# Side-chain swaps in a minibinder against a Streptomyces helicase

The starting design was an 88-residue minibinder that sat against its target by joining a β-sheet. That target was a DEAD/DEAH box helicase family protein from an unclassified Streptomyces, possibly just one domain of it.

Target sequence: MATTTRLRPAATAPASASRLKTRLRGGQQIAVDTSASSFIEGYRRVSVYMATGTGKTLVALHIVQETAPEGASLVAVPSLRLLEQTAAKWHSEGRPGRYLGVCSSDQPADPYLAGILTMVDTADDLAQQAADAQGPLNVFCTYNSLDKVVEAHRDFHLPRWDVVVVAR

Starting binder: MKPKIIIIEEEEEDEEFTEEEEEEMKEEAEEVFEKLEEKIKELVDDPPEDFKFGELTPNTFSLISGGEVTIFKSVELALNFLKKLLNQ

Predicted structure:
Amino acid sequence: MATTTRLRPAATAPASASRLKTRLRGGQQIAVDTSASSFIEGYRRVSVYMATGTGKTLVALHIVQETAPEGASLVAVPSLRLLEQTAAKWHSEGRPGRYLGVCSSDQPADPYLAGILTMVDTADDLAQQAADAQGPLNVFCTYNSLDKVVEAHRDFHLPRWDVVVVAR
Amino acid sequence: MKPKIIIIEEEEEDEEFTEEEEEEMKEEAEEVFEKLEEKIKELVDDPPEDFKFGELTPNTFSLISGGEVTIFKSVELALNFLKKLLNQ
């Protein structure tokens, strides 16, 4: 029935990327602006190549918040450590909505994420938690667990993403 | 509507370069890109309209290829990517 239904934002949620805590520096902001403009022009895929340690998590967050402030985002990462670091950074910066992590662990190790990031390890549970979310949806998934996201779409009616981020 | 797809790559950049070295890398990147254009022209009569490389602002470069936009936050990253593409 509603496999393509987008999650609705909360009626009182702020609507602007300018609400994020950290203001980007010039080159970072240019990458964000170019990405957003490219999506407006009709491109659907943008790659950003950056030096290690120069803020890829923050750049990705700003692109997502600028281009899908109320939307559902999937963030694919290579490891549980990066999953938790990314989720913690996005939340502390003020990205609104529900935070879900897809991995085999049942609780986050980072104490900041206690009560913030819900870990799921099956496609059924992912789809149920996503359906119960109010407002924007933020799902962080290790590469090893992406098959559960695919299964959730196929078998449990997980809705479409507005933005997919692949962090390499 | 199709989702927006963002790919974020981090690569090691272990050396600091002088302005002269950066300018040499820009010239080399332009030369590598020109070689890529020539290869494409030899394969088809009309090269793809979406094949462009250039500097957006100091130290930020874009490559448009195959309906995708790739943004590089340094000339070293751009040059290394273009060299890999030329050698395919």

The binder's first strand, K4 to E11, ran between two target segments, making backbone hydrogen bonds with R44 to T52 on one side and D162 to R168 on the other. Its fourth strand, E68 to F72, paired along the opposite edge of target R45 to Y49, while its second helix lay over target Y49.

All structures and outcomes here were computed, and none was confirmed by experiment. Each step applied two swaps to the incumbent, the best binder so far.

## Step 1: I5L and V69S

Binder I5 lay against target R45, and binder V69 against target Y43, both within paired strands. The variant ranked worse and could not be placed with confidence. Both swaps removed β-branched side chains, which favor strands, so the pairing may have suffered.

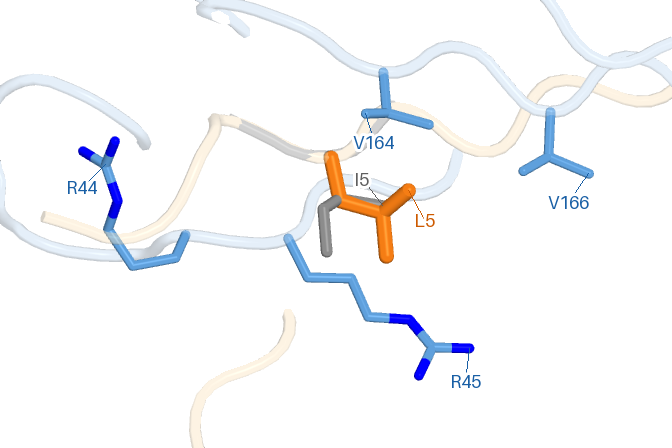
I5L near target R44, R45, V164 and V166, with the old side chain gray, the new one orange and target residues blue. In every panel, a dashed line is a polar contact in that particular model; some don't hold up in repeat predictions, and the text doesn't count them.

## Step 2: P3I and K4P

Just ahead of the first strand, binder P3 touched target V164. Its neighbor K4 paired with target D162 and V164 and lay near the like charge of target R44. The ranking hardly moved, and the incumbent stayed. The new isoleucine met target W161 and V163, while the proline lost the D162 pairing. Relief of repulsion may have offset that loss.

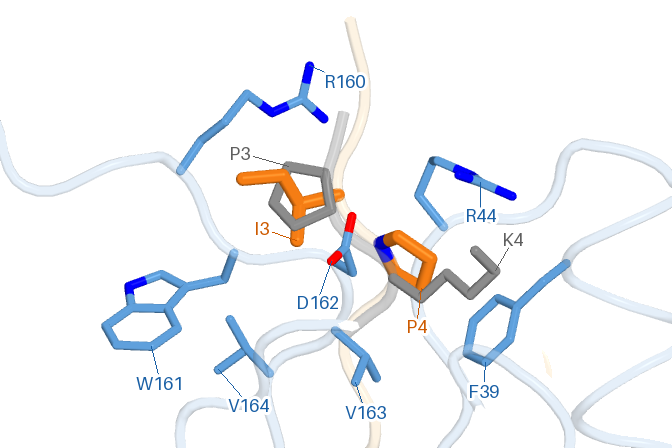
P3I and K4P among target F39, R44 and R160 to V164.

## Step 3: P3S and E10Y

Binder P3 rested on target V164, while binder E10, late in the first strand, touched target A51, T52 and K56 and hydrogen-bonded to the G53 backbone. This pair underperformed in silico. No reliable pose emerged, but tyrosine may have been a poor match for a site offering a lysine and polar backbone groups.

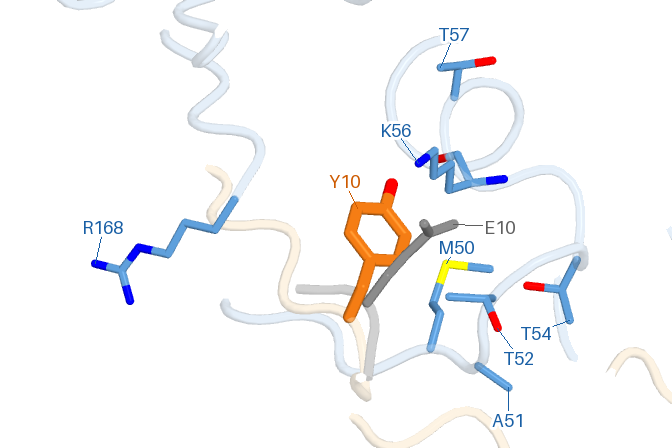
E10Y beside target A51, T52, T54 and K56.

## Step 4: E9F and V69P

Binder E9 lay on target Y49 and formed a salt bridge with target R168; binder V69 paired with target R45 and S47. The variant was predicted to bind more weakly, and its placement was uncertain. Proline lacks the amide hydrogen used in strand pairing, making V69P a plausible cause, though it was not tested alone.

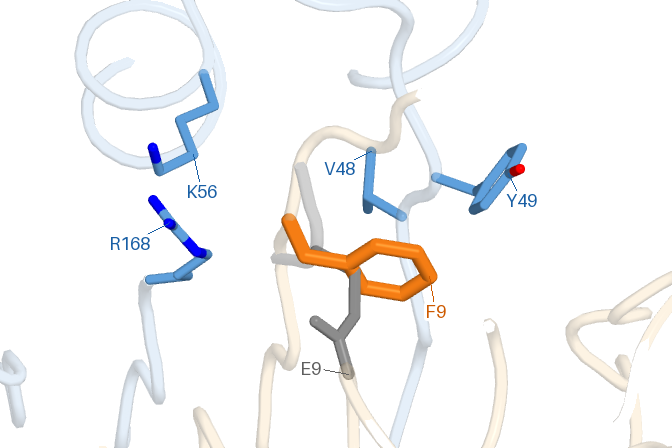
E9F with target V48, Y49, K56 and R168.

## Step 5: E11Q and L77E

Binder E11 closed the first strand by pairing with target M50 and T52, and binder L77, in the second helix, covered target Y49 and M50. The result ranked worse, with no dependable pose. Glutamine could in principle keep the backbone bonds, so the likelier cost was a charge placed against a hydrophobic patch.

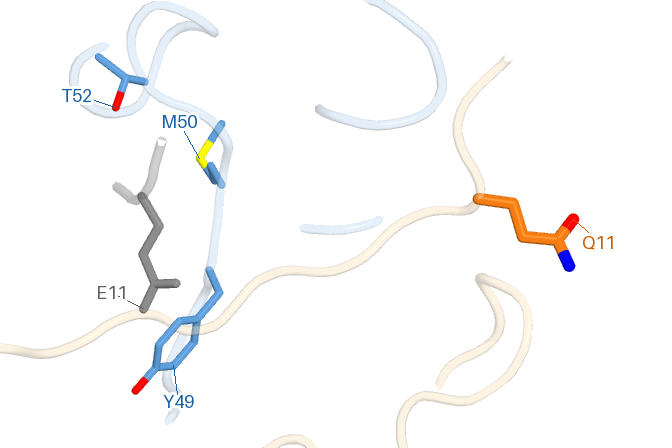
E11Q, overlaid on the incumbent's pose, near target Y49, M50 and T52.

## Step 6: M1Q and I6L

The backbone of binder M1 hydrogen-bonded to target R160, and binder I6 pointed from the first strand into target F39, I63, V163 and V165. This design was predicted to bind more tightly and became the incumbent.

The leucine traded target F39 and V163 for V46 and A60, whereas the glutamine only grazed target R160. Binder V69 and I71 also gained target S38 and S35, respectively. A better hydrophobic fit seemed plausible, but the two swaps' contributions could not be separated.

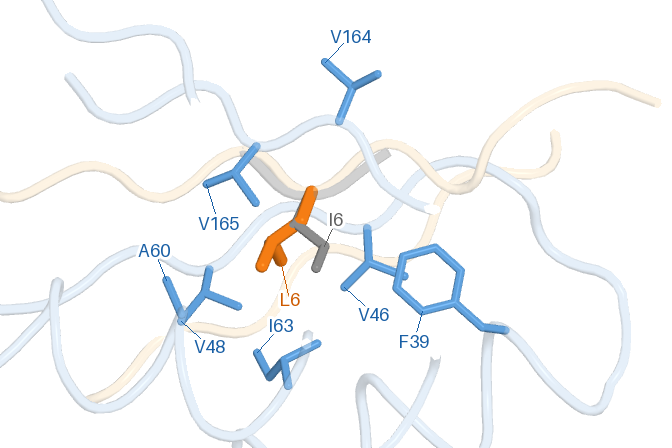
I6L among target F39, V46, A60, I63 and V165.

## Step 7: I8Y and E13W

Binder I8, midway along the first strand, nestled against target helix residues K56, V59 and A60; binder E13 touched target A51 from a loop. The variant ranked far worse and had no trustworthy placement. Tyrosine may have been too large for the space between sheet and helix.

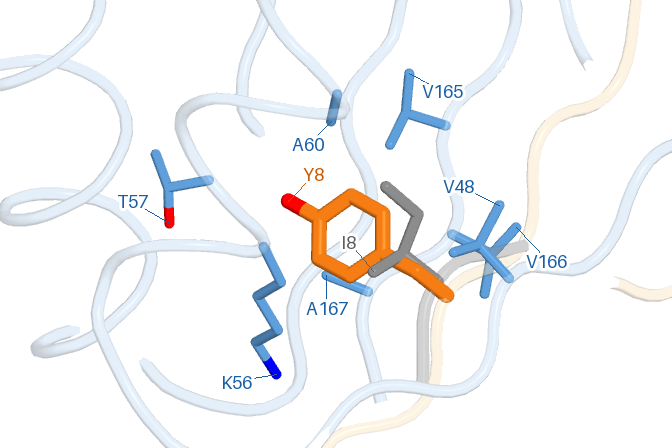
I8Y near target V48, K56, A60 and V165.

## Step 8: I5G and E10L

Binder I5 paired with target R44 and V46, and binder E10 hydrogen-bonded to target G53. Predicted binding was much weaker, and the pose was unresolved. Glycine probably loosened the strand, while a leucine side chain could not accept the glutamate's hydrogen bond; either might have dominated.

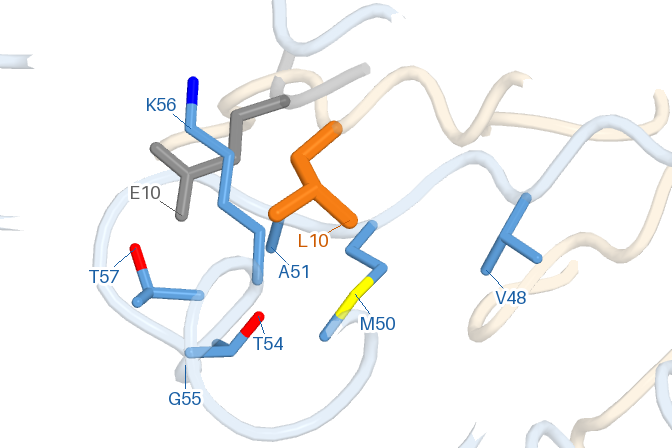
E10L, superimposed on the incumbent's pose, beside target A51, T54, G55 and K56.

## Step 9: I7L and T60H

Binder I7 contacted target S47 and R168, while binder T60, in the third strand, skimmed target G27 and I30. The pair underperformed in silico. Yet leucine added target V166, and histidine hydrogen-bonded to the backbone of target G27. The contacts did not explain the decline.

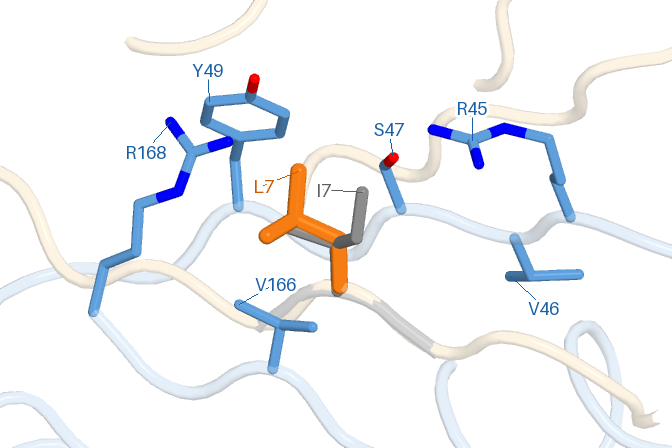
I7L with target S47, V166 and R168.

## Step 10: V69T and I71N

In the binder's fourth strand, V69 met target S38 and Y43, and I71 met target A31, T34, S35 and V48. The ranking fell sharply, and no confident complex was obtained. Both swaps put polar groups on a packed face, where they would probably shed water without adequate compensation.

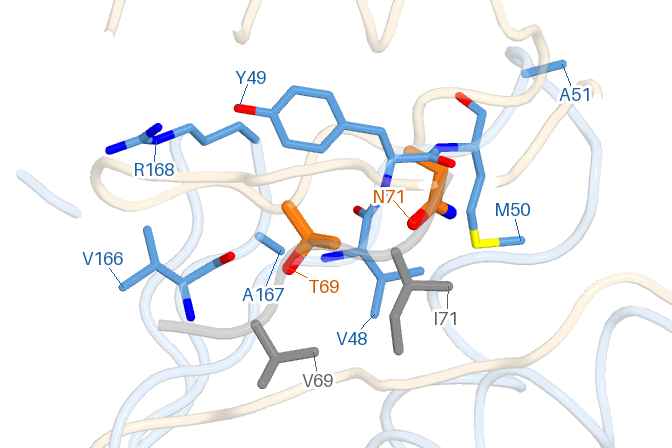
V69T and I71N, laid onto the incumbent's pose, with target V48 to A51 and V166 to R168.

## Step 11: E10Q and E68K

Binder E10 bonded to the backbone of target G53, and binder E68, opening the fourth strand, formed a salt bridge with target R45. The variant was predicted to bind more weakly. Glutamine hydrogen-bonded to target K56 in place of G53, and lysine brought a like charge up to target R45. Losing either acid beside these basic residues could have been responsible.

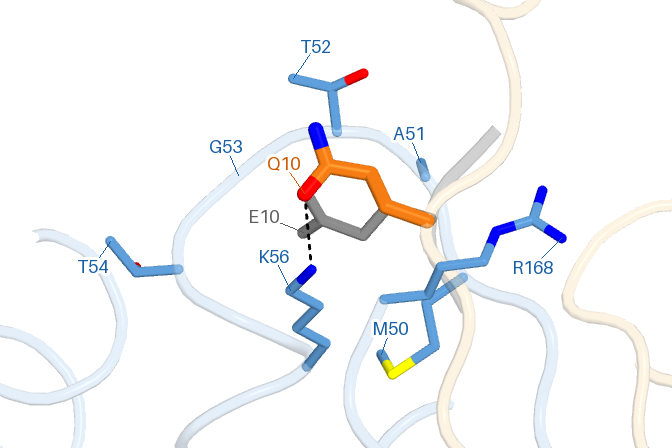
E10Q beside target T52, G53, K56 and R168.

## Step 12: I8L and E12D

Binder I8 lay against target K56, V59 and A60, and the binder's loop residue E12 brushed target T52. The design ranked about level with the incumbent and was not adopted. Leucine exchanged target V59 for V48, and aspartate hydrogen-bonded to target T52. The pocket apparently accepted another aliphatic residue of equal size.

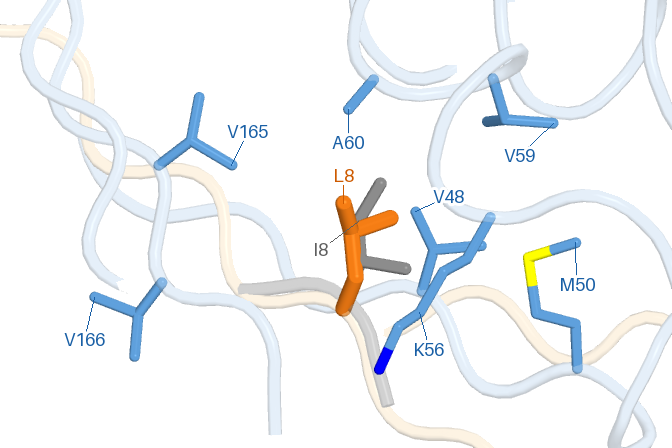
I8L among target V48, K56, V59 and A60.

## Step 13: E12L and F72L

Binder E12 made only glancing contact with target T52, while binder F72, ending the fourth strand, leaned on target Y49. Together the swaps ranked worse. Both leucines kept the same partners, so the contacts gave no clear reason, although aromatic packing on the tyrosine may have mattered.

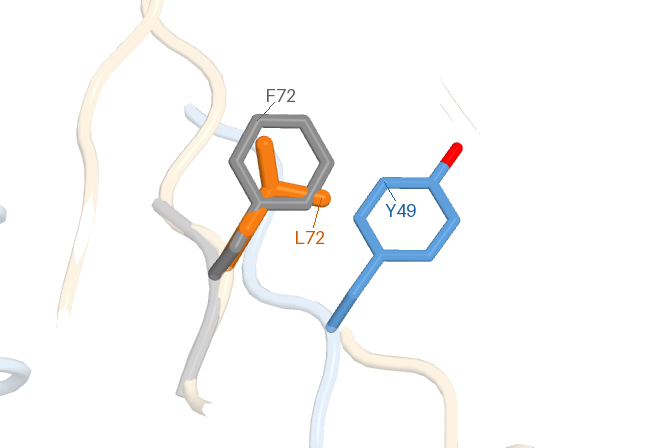
F72L against target Y49.

## Step 14: P3R and F81Y

Binder P3 touched target W161 and V164, and binder F81 reached target Y49 from the second helix. Weaker binding was predicted. Arginine lost target W161 and approached target R160, whereas the new tyrosine kept the Y49 contact. Charge repulsion was a reasonable suspect, though the added hydroxyl could not be excluded.

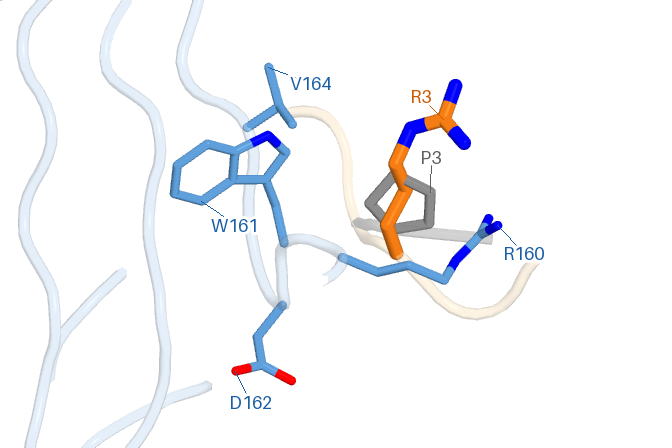
P3R near target R160, W161, D162 and V164.

## Step 15: E9Y and T70H

Binder E9 touched target Y49 and held the salt bridge to target R168; binder T70, in the fourth strand, lay on target S47 and Y49. The variant outperformed the incumbent in silico and replaced it.

The tyrosine spread over target S47, Y49 and R168, and the histidine hydrogen-bonded to target Y49. Although the old salt bridge was gone, binder E10 gained one with target K56, plus backbone pairing with target R168. Either swap may have helped, and tolerance of a ring here pointed further toward V69P as the trouble in step 4.

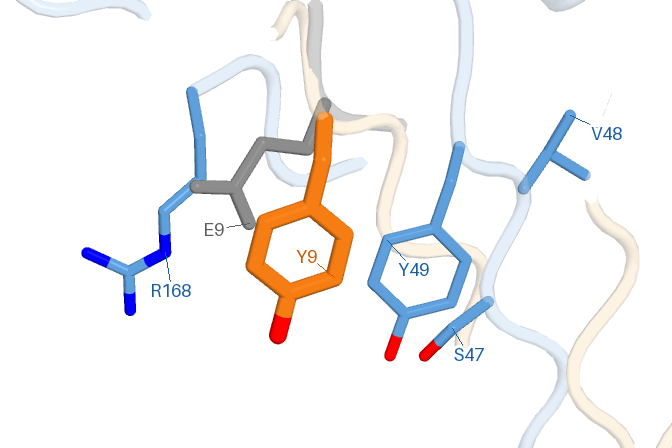
E9Y with target S47, V48, Y49 and R168.

## Step 16: I7T and K73L

Binder I7 now contacted target S47 and V166, and binder K73, just beyond the fourth strand, touched target G27, Q28 and M50. This design ranked better, and both swaps were carried forward.

Threonine kept the strand pairing and lay against target V166 and R168; leucine retained target G27 and M50. A small, polar, β-branched residue may have suited that partly polar face, or leucine may have been a better neighbor for the methionine.

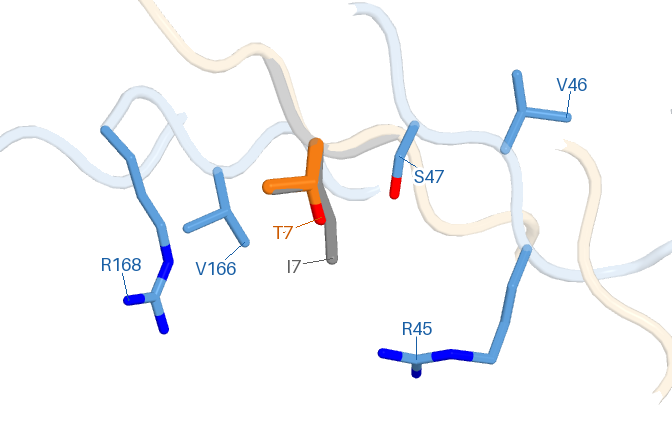
I7T beside target S47, V166 and R168.

## Step 17: I5M and L6I

Binder I5 rested on target R45, and binder L6 sat among target V46, A60, I63 and V165. Predicted binding was essentially unchanged, so the incumbent stood. Methionine preserved its predecessor's contacts, while the restored isoleucine turned back toward target F39 and V163. Unless the swaps offset each other, leucine held little advantage in this background.

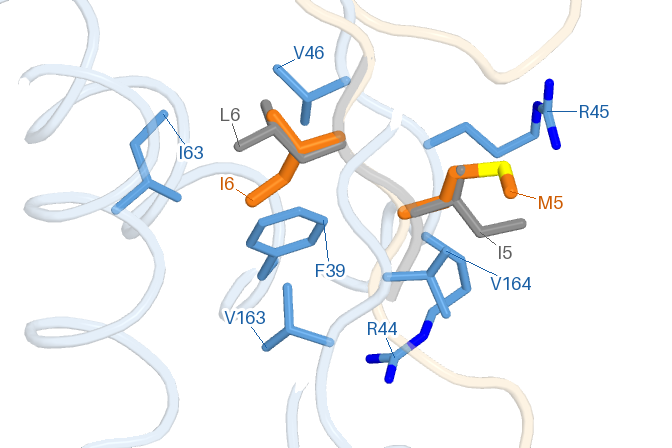
I5M and L6I with target F39, R45, V46, I63 and V163.

## The final design and what the target favored

The best design came from step 16 and ranked far better than the start, carrying M1Q, I6L, I7T, E9Y, T70H and K73L with a confidently predicted interface.

Final binder: QKPKILTIYEEEEDEEFTEEEEEEMKEEAEEVFEKLEEKIKELVDDPPEDFKFGELTPNTFSLISGGEVHIFLSVELALNFLKKLLNQ

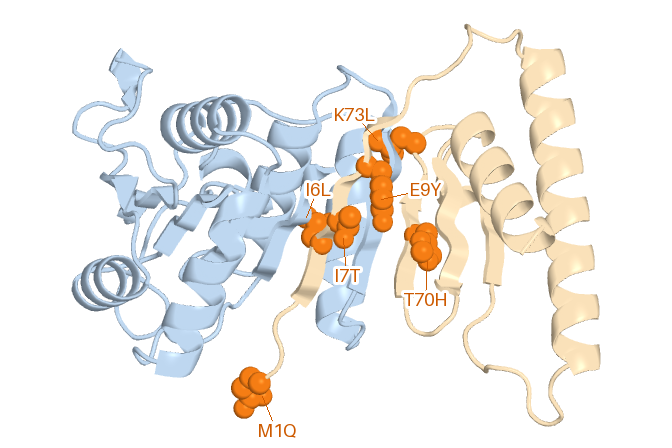
The whole final complex, with the target pale blue, the binder pale orange and side chains that differ from the start as orange spheres.

The predictions favored a binder that completed the target's sheet through positions 4 to 11 and 69 to 73. Binder positions 6 and 8 suited isoleucine or leucine, facing the target helix around A60. Hydrophobic binder residues V69 and I71 were best retained, and position 5 accepted isoleucine or methionine.

Around target Y49 and M50, the preferred binder offered rings at 9, 70, 72 and 81 and leucines at 73 and 77, with threonine at 7 near target R168. Glutamates at binder 10 and 68 complemented target K56 and R45; every variant that replaced E10 ranked lower.

Because swaps came in pairs, these individual preferences remained inferences. With that caution, the predictions argued against glycine or proline at binder 5 or 69, respectively, a bulky ring at 8, polar residues at 69, 71 or 77, and added positive charge beside target R45 or R160.